# Designing a minibinder against a GH32 C-terminal domain

A tryptophan in a loop near the target's N-terminus offered a broad aromatic surface, with exposed strand edges nearby. The target was a GH32 C-terminal domain-containing protein from Sellimonas sp., and the binder had 80 residues. All structures and binding outcomes here came from computation rather than experiment.

Target sequence: MESGKLEWGKIFLGKKTVRLTVDKISPDGWMLFAGQPDNEAVFSVKENRAELSFLTKTGGASACGGGREKRTGILAGSVKEVEILIDSSIMEIFINGGEMVFTTRIYLQEKERELRASRTGQMRLGVL

Starting binder: PLRINLDLLEKIGVIEIDLSEDEIIFSLESDGIEYDLIYKKNDDGDFDFDDIFPSNGDDTISDEIKQKLIDIIEDLIKNQ

Folding the sequences together gives this model.
């Protein structure tokens, strides 16, 4: 019988509203994927740049974005911390204590509500 | 590989998860007492159970309670 292995690359949210925080972000940046392959939001930060994208690898737009494609922001300094609130239909991303904020609707069915993130940095995930 | 399912973990009292490259800490409450269950990354890149402690600095946990909480978490992980 195969013993279970714990690997924190994937987090199923179910119906929960969650608060995700990350700090100690490495110079290589940090990424969060919300959804499923080919139907997901991708948030990334590196240095002073942040990006929220619903585009697939082939350049199409994920259905969960509802027609949205990509938003990019430039901060005054390096990204130090990110806080993300995710409920059933809204994702809010606060960067550096609110210096920059992304708010978006995200259309995922309960079974599609999966988070994946860079394994660097220090993440805290709380259920609200 | 196991997936972290918040609905199932909340049923057993998990209130917070700390995630880093080398460590996962589950904060759970059982019978009014909060415990931290620690998993650490091994040489193969998998996370193995390391230890459990009461979060409030109480250094006493009976072997029975310790094993009960470990079994609950491992059984949940196995049945994912």
């Amino acid at each position: 019988m195969e013993s279970g292995k714990l690997e924190w690359g994937k987090i199923f949210l179910g119906k929960k509203t969650v608060r995700l925080t990350v700090d100690k972000i490495s110079p290589d940046g940090w990424m969060l994927f919300a959804g499923q392959p080919d139907n997901e939001a991708v948030f990334s930060v590196k240095e002073n740049r942040a990006e929220l994208s619903f585009l697939t690898k082939t350049g199409g737009a994920s259905a969960c974005g509802g027609g949205r494609e990509k938003r990019t922001g430039i901060l005054a300094g390096s990204v130090k911390e990110v806080e993300i609130l995710i409920d059933s239909s809204i994702m809010e991303i606060f960067i550096n204590g609110g210096e920059m904020v992304f708010t978006t609707r995200i259309y995922l069915q309960e079974k599609e509500r999966e988070l994946r993130a860079s394994r660097t940095g220090q993440m805290r995930l709380g259920v609200l | 590989p196991l997936r972290i399912n918040l609905d199932l973990l909340e049923k057993i009292g998990v209130i917070e998860i700390d995630l880093s490259e080398d460590e996962i800490i589950f904060s759970l409450e059982s019978d009014g007492i909060e415990y931290d269950l620690i998993y650490k990354k091994n040489d193969d890149g998998d996370f193995d159970f390391d230890d459990i402690f009461p979060s409030n600095g109480d250094d006493t946990i009976s072997d029975e309670i310790k094993q009960k909480l470990i079994d609950i978490i491992e059984d949940l992980i196995k049945n994912q």

That tryptophan, Trp8, initially touched binder Ile4, Leu19, Ile24 and Phe47. The binder's first strand hydrogen-bonded to the backbone of target Lys10 and Phe12, and its second to Met123 and Leu125. Each variant was compared with the parent, the best design up to that point. All mutations were in the binder.

## L2E+L6Y

With L2E+L6Y, predicted affinity fell. Both positions lay in loops: Leu2 had packed against target Leu6, and binder Leu6 against target Ile11, Leu13, Leu125 and Val127. The variant could not be placed reliably. Glutamate's charge or tyrosine's bulk may have suited these hydrophobic contacts poorly.

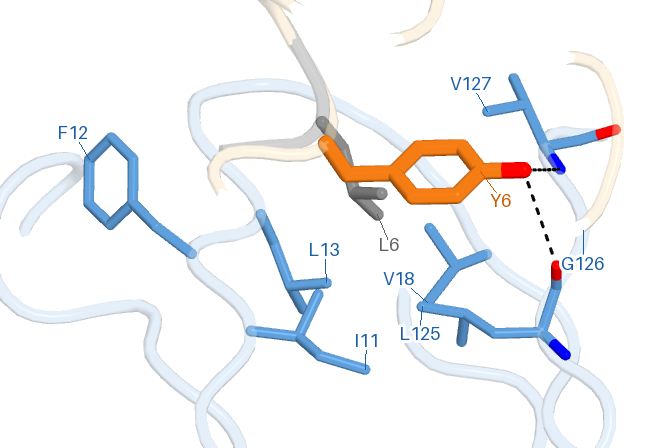
L6Y near target Ile11, Leu13, Leu125 and Val127, with the old side chain gray, the new one orange and target residues blue. Dashes in these pictures mark polar contacts in a single prediction; the description keeps to bonds found in a majority of the models.

## D18K+L19F+K40R

The model suggested that D18K+L19F+K40R raised affinity, and this variant became the parent. On the second strand, Phe19 kept leucine's contacts with target Trp8 and Met123 and also reached Ile11. Lys18 traded a salt bridge with target Arg124 for packing, despite their like charges. Position 40 made no lasting contact. Fuller hydrophobic packing plausibly outweighed the lost bridge.

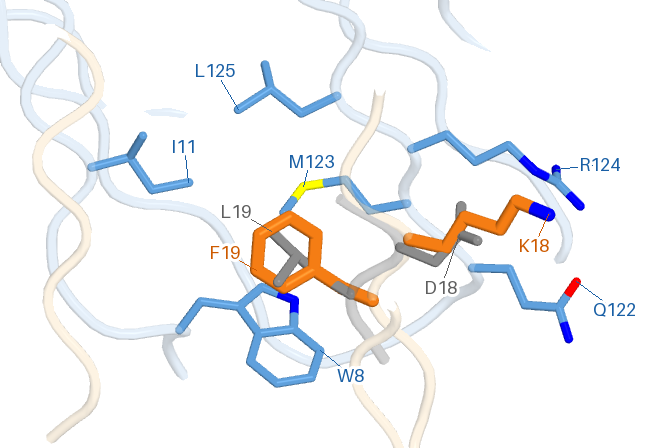
L19F and D18K beside target Trp8, Ile11, Met123 and Arg124.

## E16D+F19P+D63S

Put simply, E16D+F19P+D63S made the binder stick far less tightly in the prediction. No dependable pose emerged. Glu16 had only grazed the target, and helical Asp63 lay outside the interface. Proline was the likeliest cause, lacking both Phe19's aromatic ring and the amide hydrogen used in strand pairing.

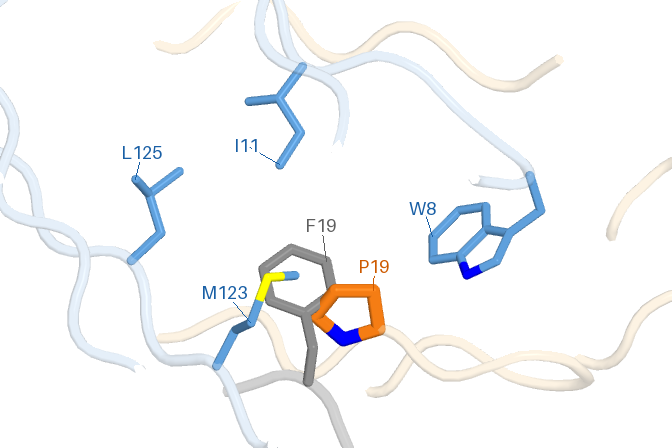
F19P near target Trp8, Ile11 and Met123.

## R3Q+I4K+F19P

R3Q+I4K+F19P was expected to weaken the complex greatly. Its arrangement was uncertain. Arg3 had brushed target Lys10, while Ile4 had paired with Lys10 and Phe12. Adding charge to the first strand and proline to the second may have disturbed both pairings.

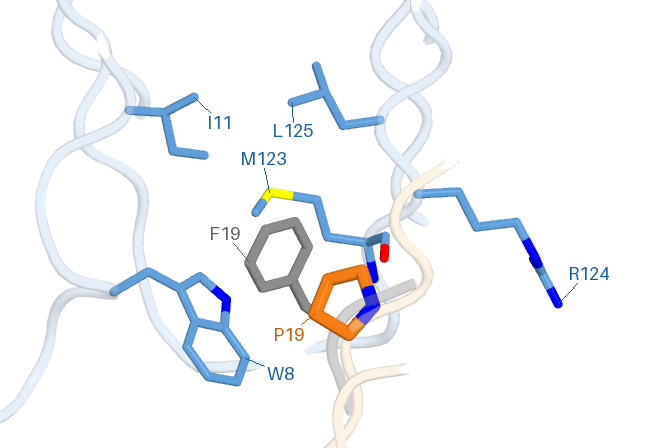
F19P, overlaid on the parent's pose, near target Trp8, Ile11 and Met123.

## R3Q+I4V

Following R3Q+I4V, the binder was predicted to bind much more weakly. Yet Gln3 packed against target Phe12, and Val4 retained the backbone bonds and touched Ile11. These contacts did not explain the drop.

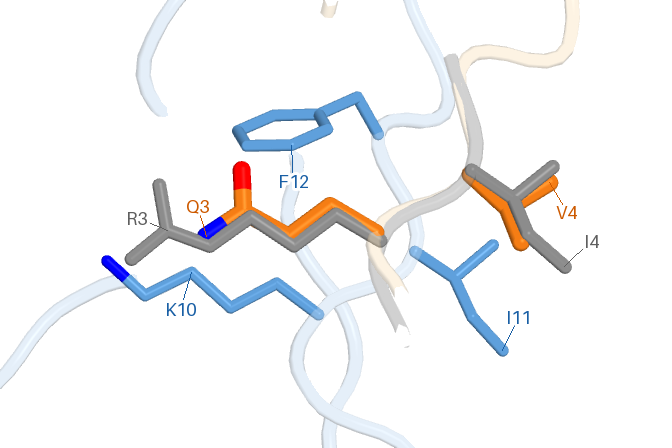
I4V and R3Q beside target Lys10, Ile11 and Phe12.

## F19I+I24R+I65D

For the F19I+I24R+I65D variant, computed binding strength shrank sharply. No binding mode stood out. Phe19 and third-strand Ile24 had both packed against target Trp8, so a smaller side chain and a charge probably spoiled that cluster. Ile65 had no steady target contact, but aspartate could have destabilized its helix.

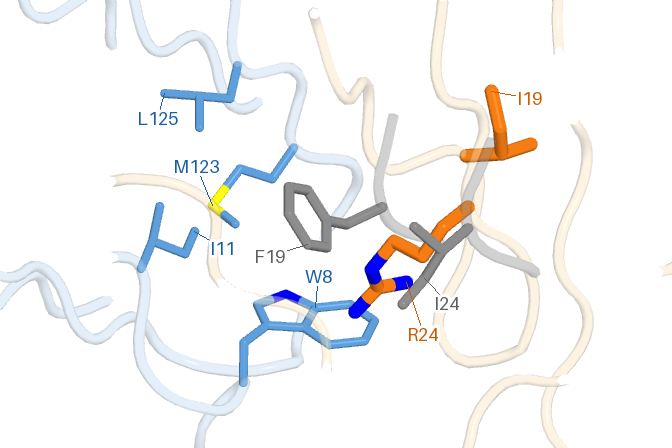
F19I and I24R, overlaid on the parent's pose, near target Trp8, Ile11 and Met123.

## L2Y+I4L+I17W

With L2Y+I4L+I17W, modelled affinity dropped steeply. The binder's placement became unreliable. All three positions had formed backbone bonds: Leu2 to target Lys10, Ile4 to Lys10 and Phe12, and Ile17 to Leu125. Replacing strand-favoring isoleucines and adding large rings may have distorted this pairing.

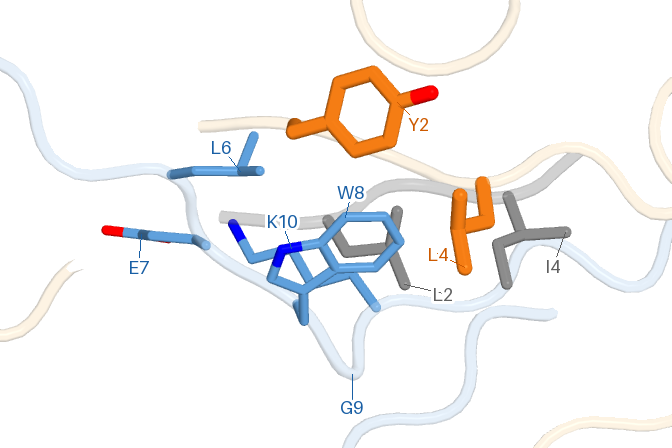
I4L and L2Y near target Trp8, Gly9 and Lys10.

## I17F+F47A

The model suggested that I17F+F47A left affinity far lower. It offered no trustworthy pose. Alanine removed the fifth-strand ring that had touched target Trp8, while phenylalanine may have crowded the pairing with Leu125. Their effects could not be separated.

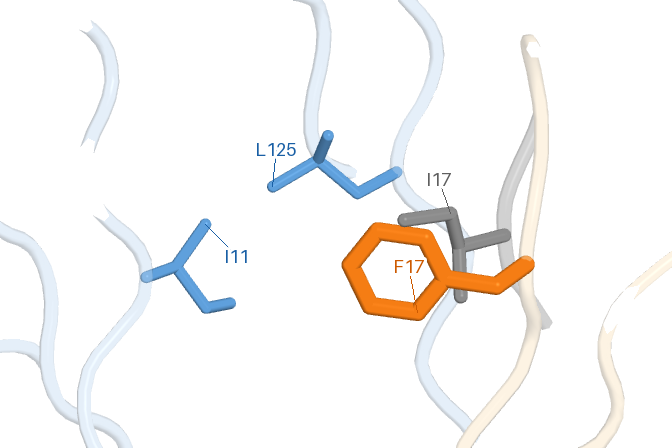
I17F near target Ile11 and Leu125.

## I15L+E74N

I15L+E74N was predicted to make the binder stick more tightly, and both mutations were kept. Second-strand Ile15 had formed a backbone bond with target Val127, whereas Leu15 only skimmed Leu125, Gly126 and Val127. Helical position 74 stayed outside the interface, and binder Phe47 lost its Trp8 contact. Nothing here accounted for the gain.

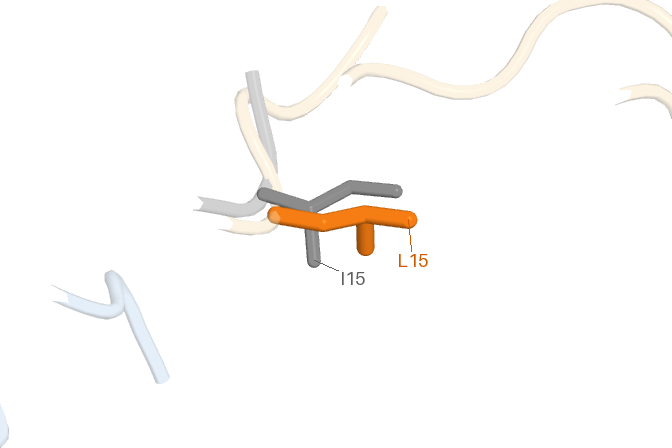
I15L, with no target residue near enough to draw.

## I4A+K18Q

I4A+K18Q was expected to weaken the complex severely. Ala4 preserved the backbone bonds but lost the packing on target Ile11 that Ile4 made in this parent. Gln18 still packed against target Arg124 and added a hydrogen bond, while binder Asp7 and Leu9 lost packing contacts. Backbone pairing alone was apparently insufficient.

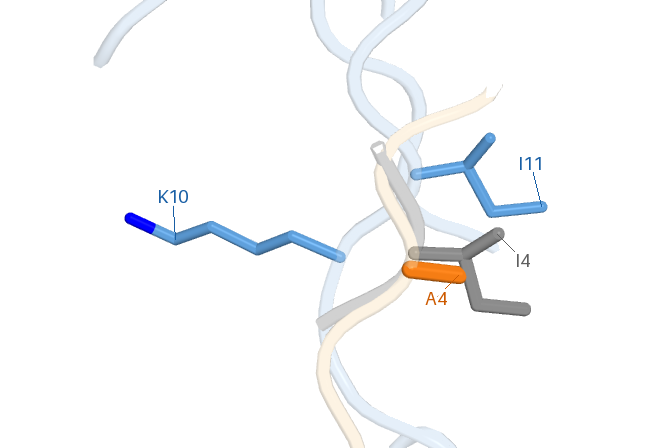
I4A beside target Lys10 and Ile11.

## V14T+F19L

Following V14T+F19L, computed binding was much weaker. The complex had no well-defined geometry. Loop residue Val14 had just reached target Val127, while Phe19 had covered Trp8, Ile11 and Met123. Losing the ring probably mattered, although leucine had supported a pose in the starting design, so threonine may have contributed.

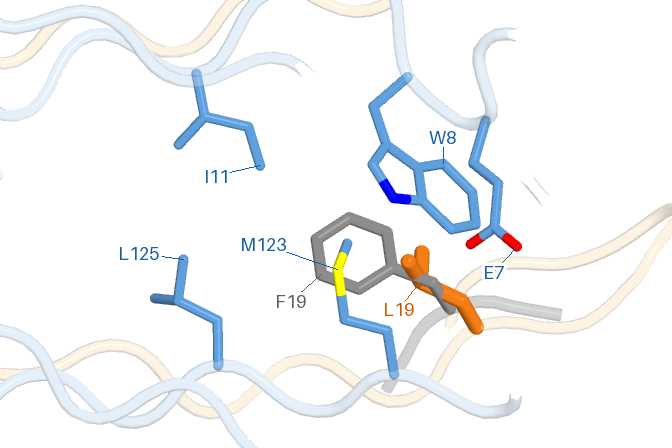
F19L, overlaid on the parent's pose, near target Trp8, Ile11 and Met123.

## R3M+E16D

For the R3M+E16D variant, predicted binding strength declined. Met3 packed against target Lys10 and Phe12 but gave up the salt bridge this parent's Arg3 made with target Glu114. The shorter Asp16 made only glancing contact where Glu16 had packed against Arg124. Either loss could have been responsible.

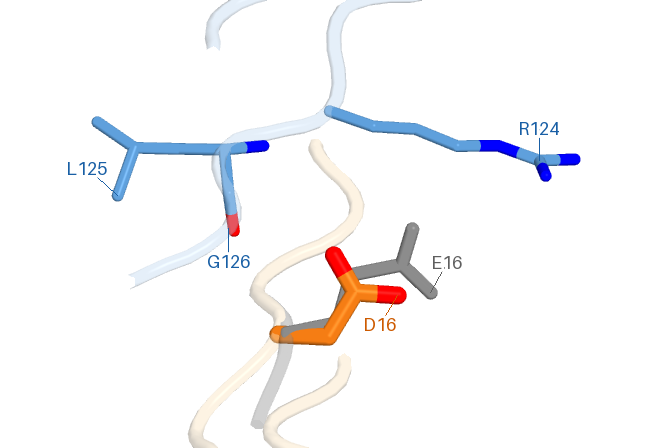
E16D beside target Arg124, Leu125 and Gly126.

## V14Y+F19P

With V14Y+F19P, predicted affinity fell heavily. The pose was again unresolved. Tyrosine enlarged a residue at the fringe of target Val127, but proline more probably did the damage by disrupting the backbone pairing with Met123 and the surrounding packing.

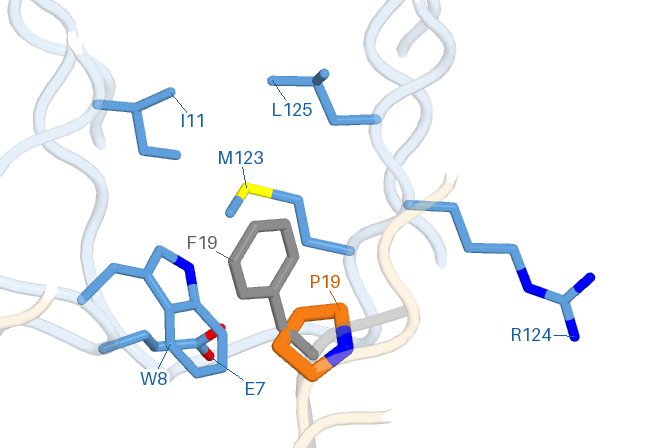
F19P, overlaid on the parent's pose, near target Trp8, Ile11 and Met123.

## L2Q+L9S

The model suggested that L2Q+L9S lowered affinity. Gln2 kept the backbone bond to target Lys10. In the loop after the first strand, Ser9 lost Leu9's packing on target Val127 and its backbone hydrogen bond to Lys16. A small polar residue seemed a poor substitute, despite new packing elsewhere.

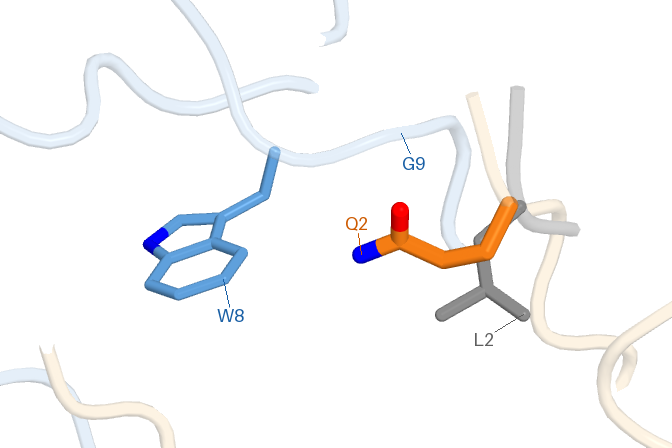
L2Q near target Trp8 and Gly9.

## R3K+I17A+F19P

R3K+I17A+F19P made the modelled binder stick far less tightly. No credible pose remained. Arg3 had bridged to target Glu114, and Ile17 and Phe19 had paired with Leu125 and Met123. Alanine and proline together probably undermined the second strand.

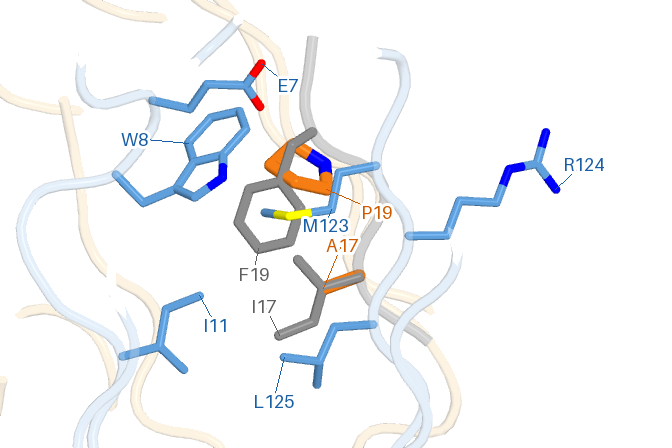
F19P and I17A, overlaid on the parent's pose, near target Trp8, Met123 and Leu125.

## E10D+I12N

E10D+I12N was expected to strengthen the complex, and it became the parent. Neither loop position had made steady target contact, and afterward only Asp10 brushed target Lys16. Binder Leu9 gained packing on Lys16 and Leu15 on Val127, while Glu16 lost packing on Arg124. Aspartate and asparagine suit turns, so the benefit may have come through loop shape.

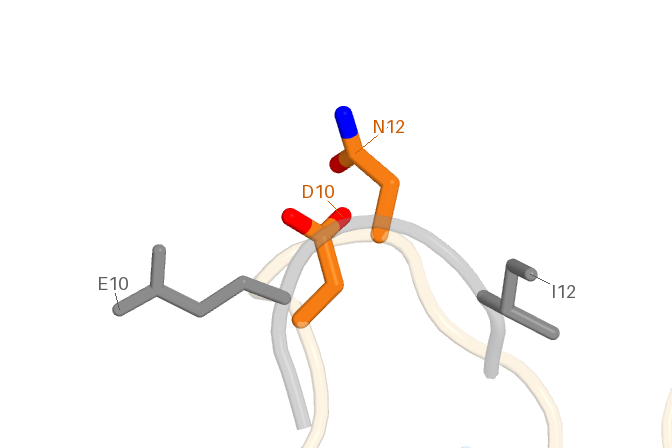
E10D and I12N, with no target residue near enough to draw.

## S20G+D36N+K41E

Following S20G+D36N+K41E, the binder was predicted to bind more strongly, and all three mutations were kept. On the fourth strand, Glu41 formed a salt bridge with target Arg119, replacing a like-charge encounter, while position 36 stayed clear of the target. Loop position 20 still only grazed target Trp8, but binder Ile24 and Phe47 regained their packing on it. Charge reversal was a plausible, though not isolated, cause.

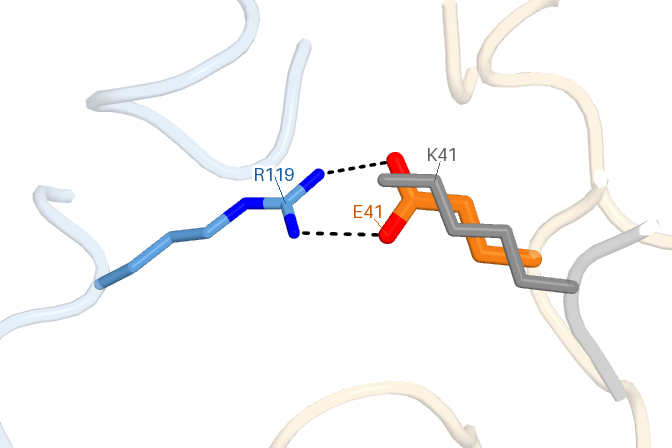
K41E beside target Arg119.

## What the predictions favor

The best design combined D18K+L19F+K40R, I15L+E74N, E10D+I12N and S20G+D36N+K41E. It had a confidently modelled interface and far better predicted binding than the starting design.

Final binder: PLRINLDLLDKNGVLEIKFGEDEIIFSLESDGIEYNLIYRENDDGDFDFDDIFPSNGDDTISDEIKQKLIDIINDLIKNQ

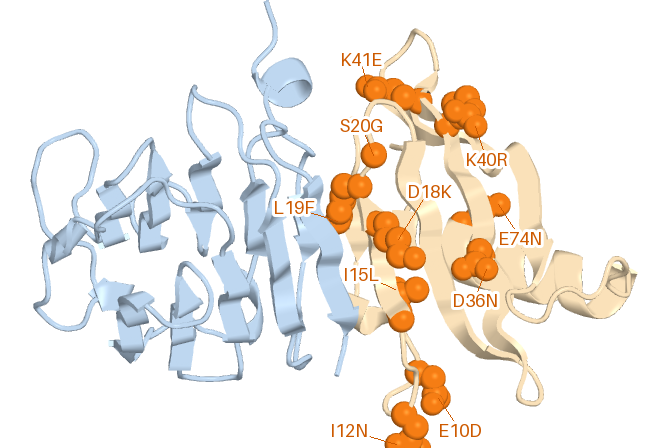
The whole final complex, with the target pale blue, the binder pale orange and side chains that differ from the start as orange spheres.

The predictions favored backbone pairing along two target edges: binder Leu2, Ile4 and Leu6 with target Lys10 and Phe12, and binder Leu15, Ile17 and Phe19 with target Val127, Leu125 and Met123. Hydrophobic side chains filled the space between. Phenylalanine was preferred at 19, joining Leu2, Ile24 and Phe47 around target Trp8. Isoleucine was preferred at 4 and 17, and leucines at 6, 9 and 15 gathered around target Val127. At the rim, glutamate at 41 complemented target Arg119.

Because mutations came in groups, these preferences remained inferences. The predictions argued against proline at 19, charges in the hydrophobic cluster, large rings at 6 or 17, and smaller side chains at 4, 9, 19 or 47.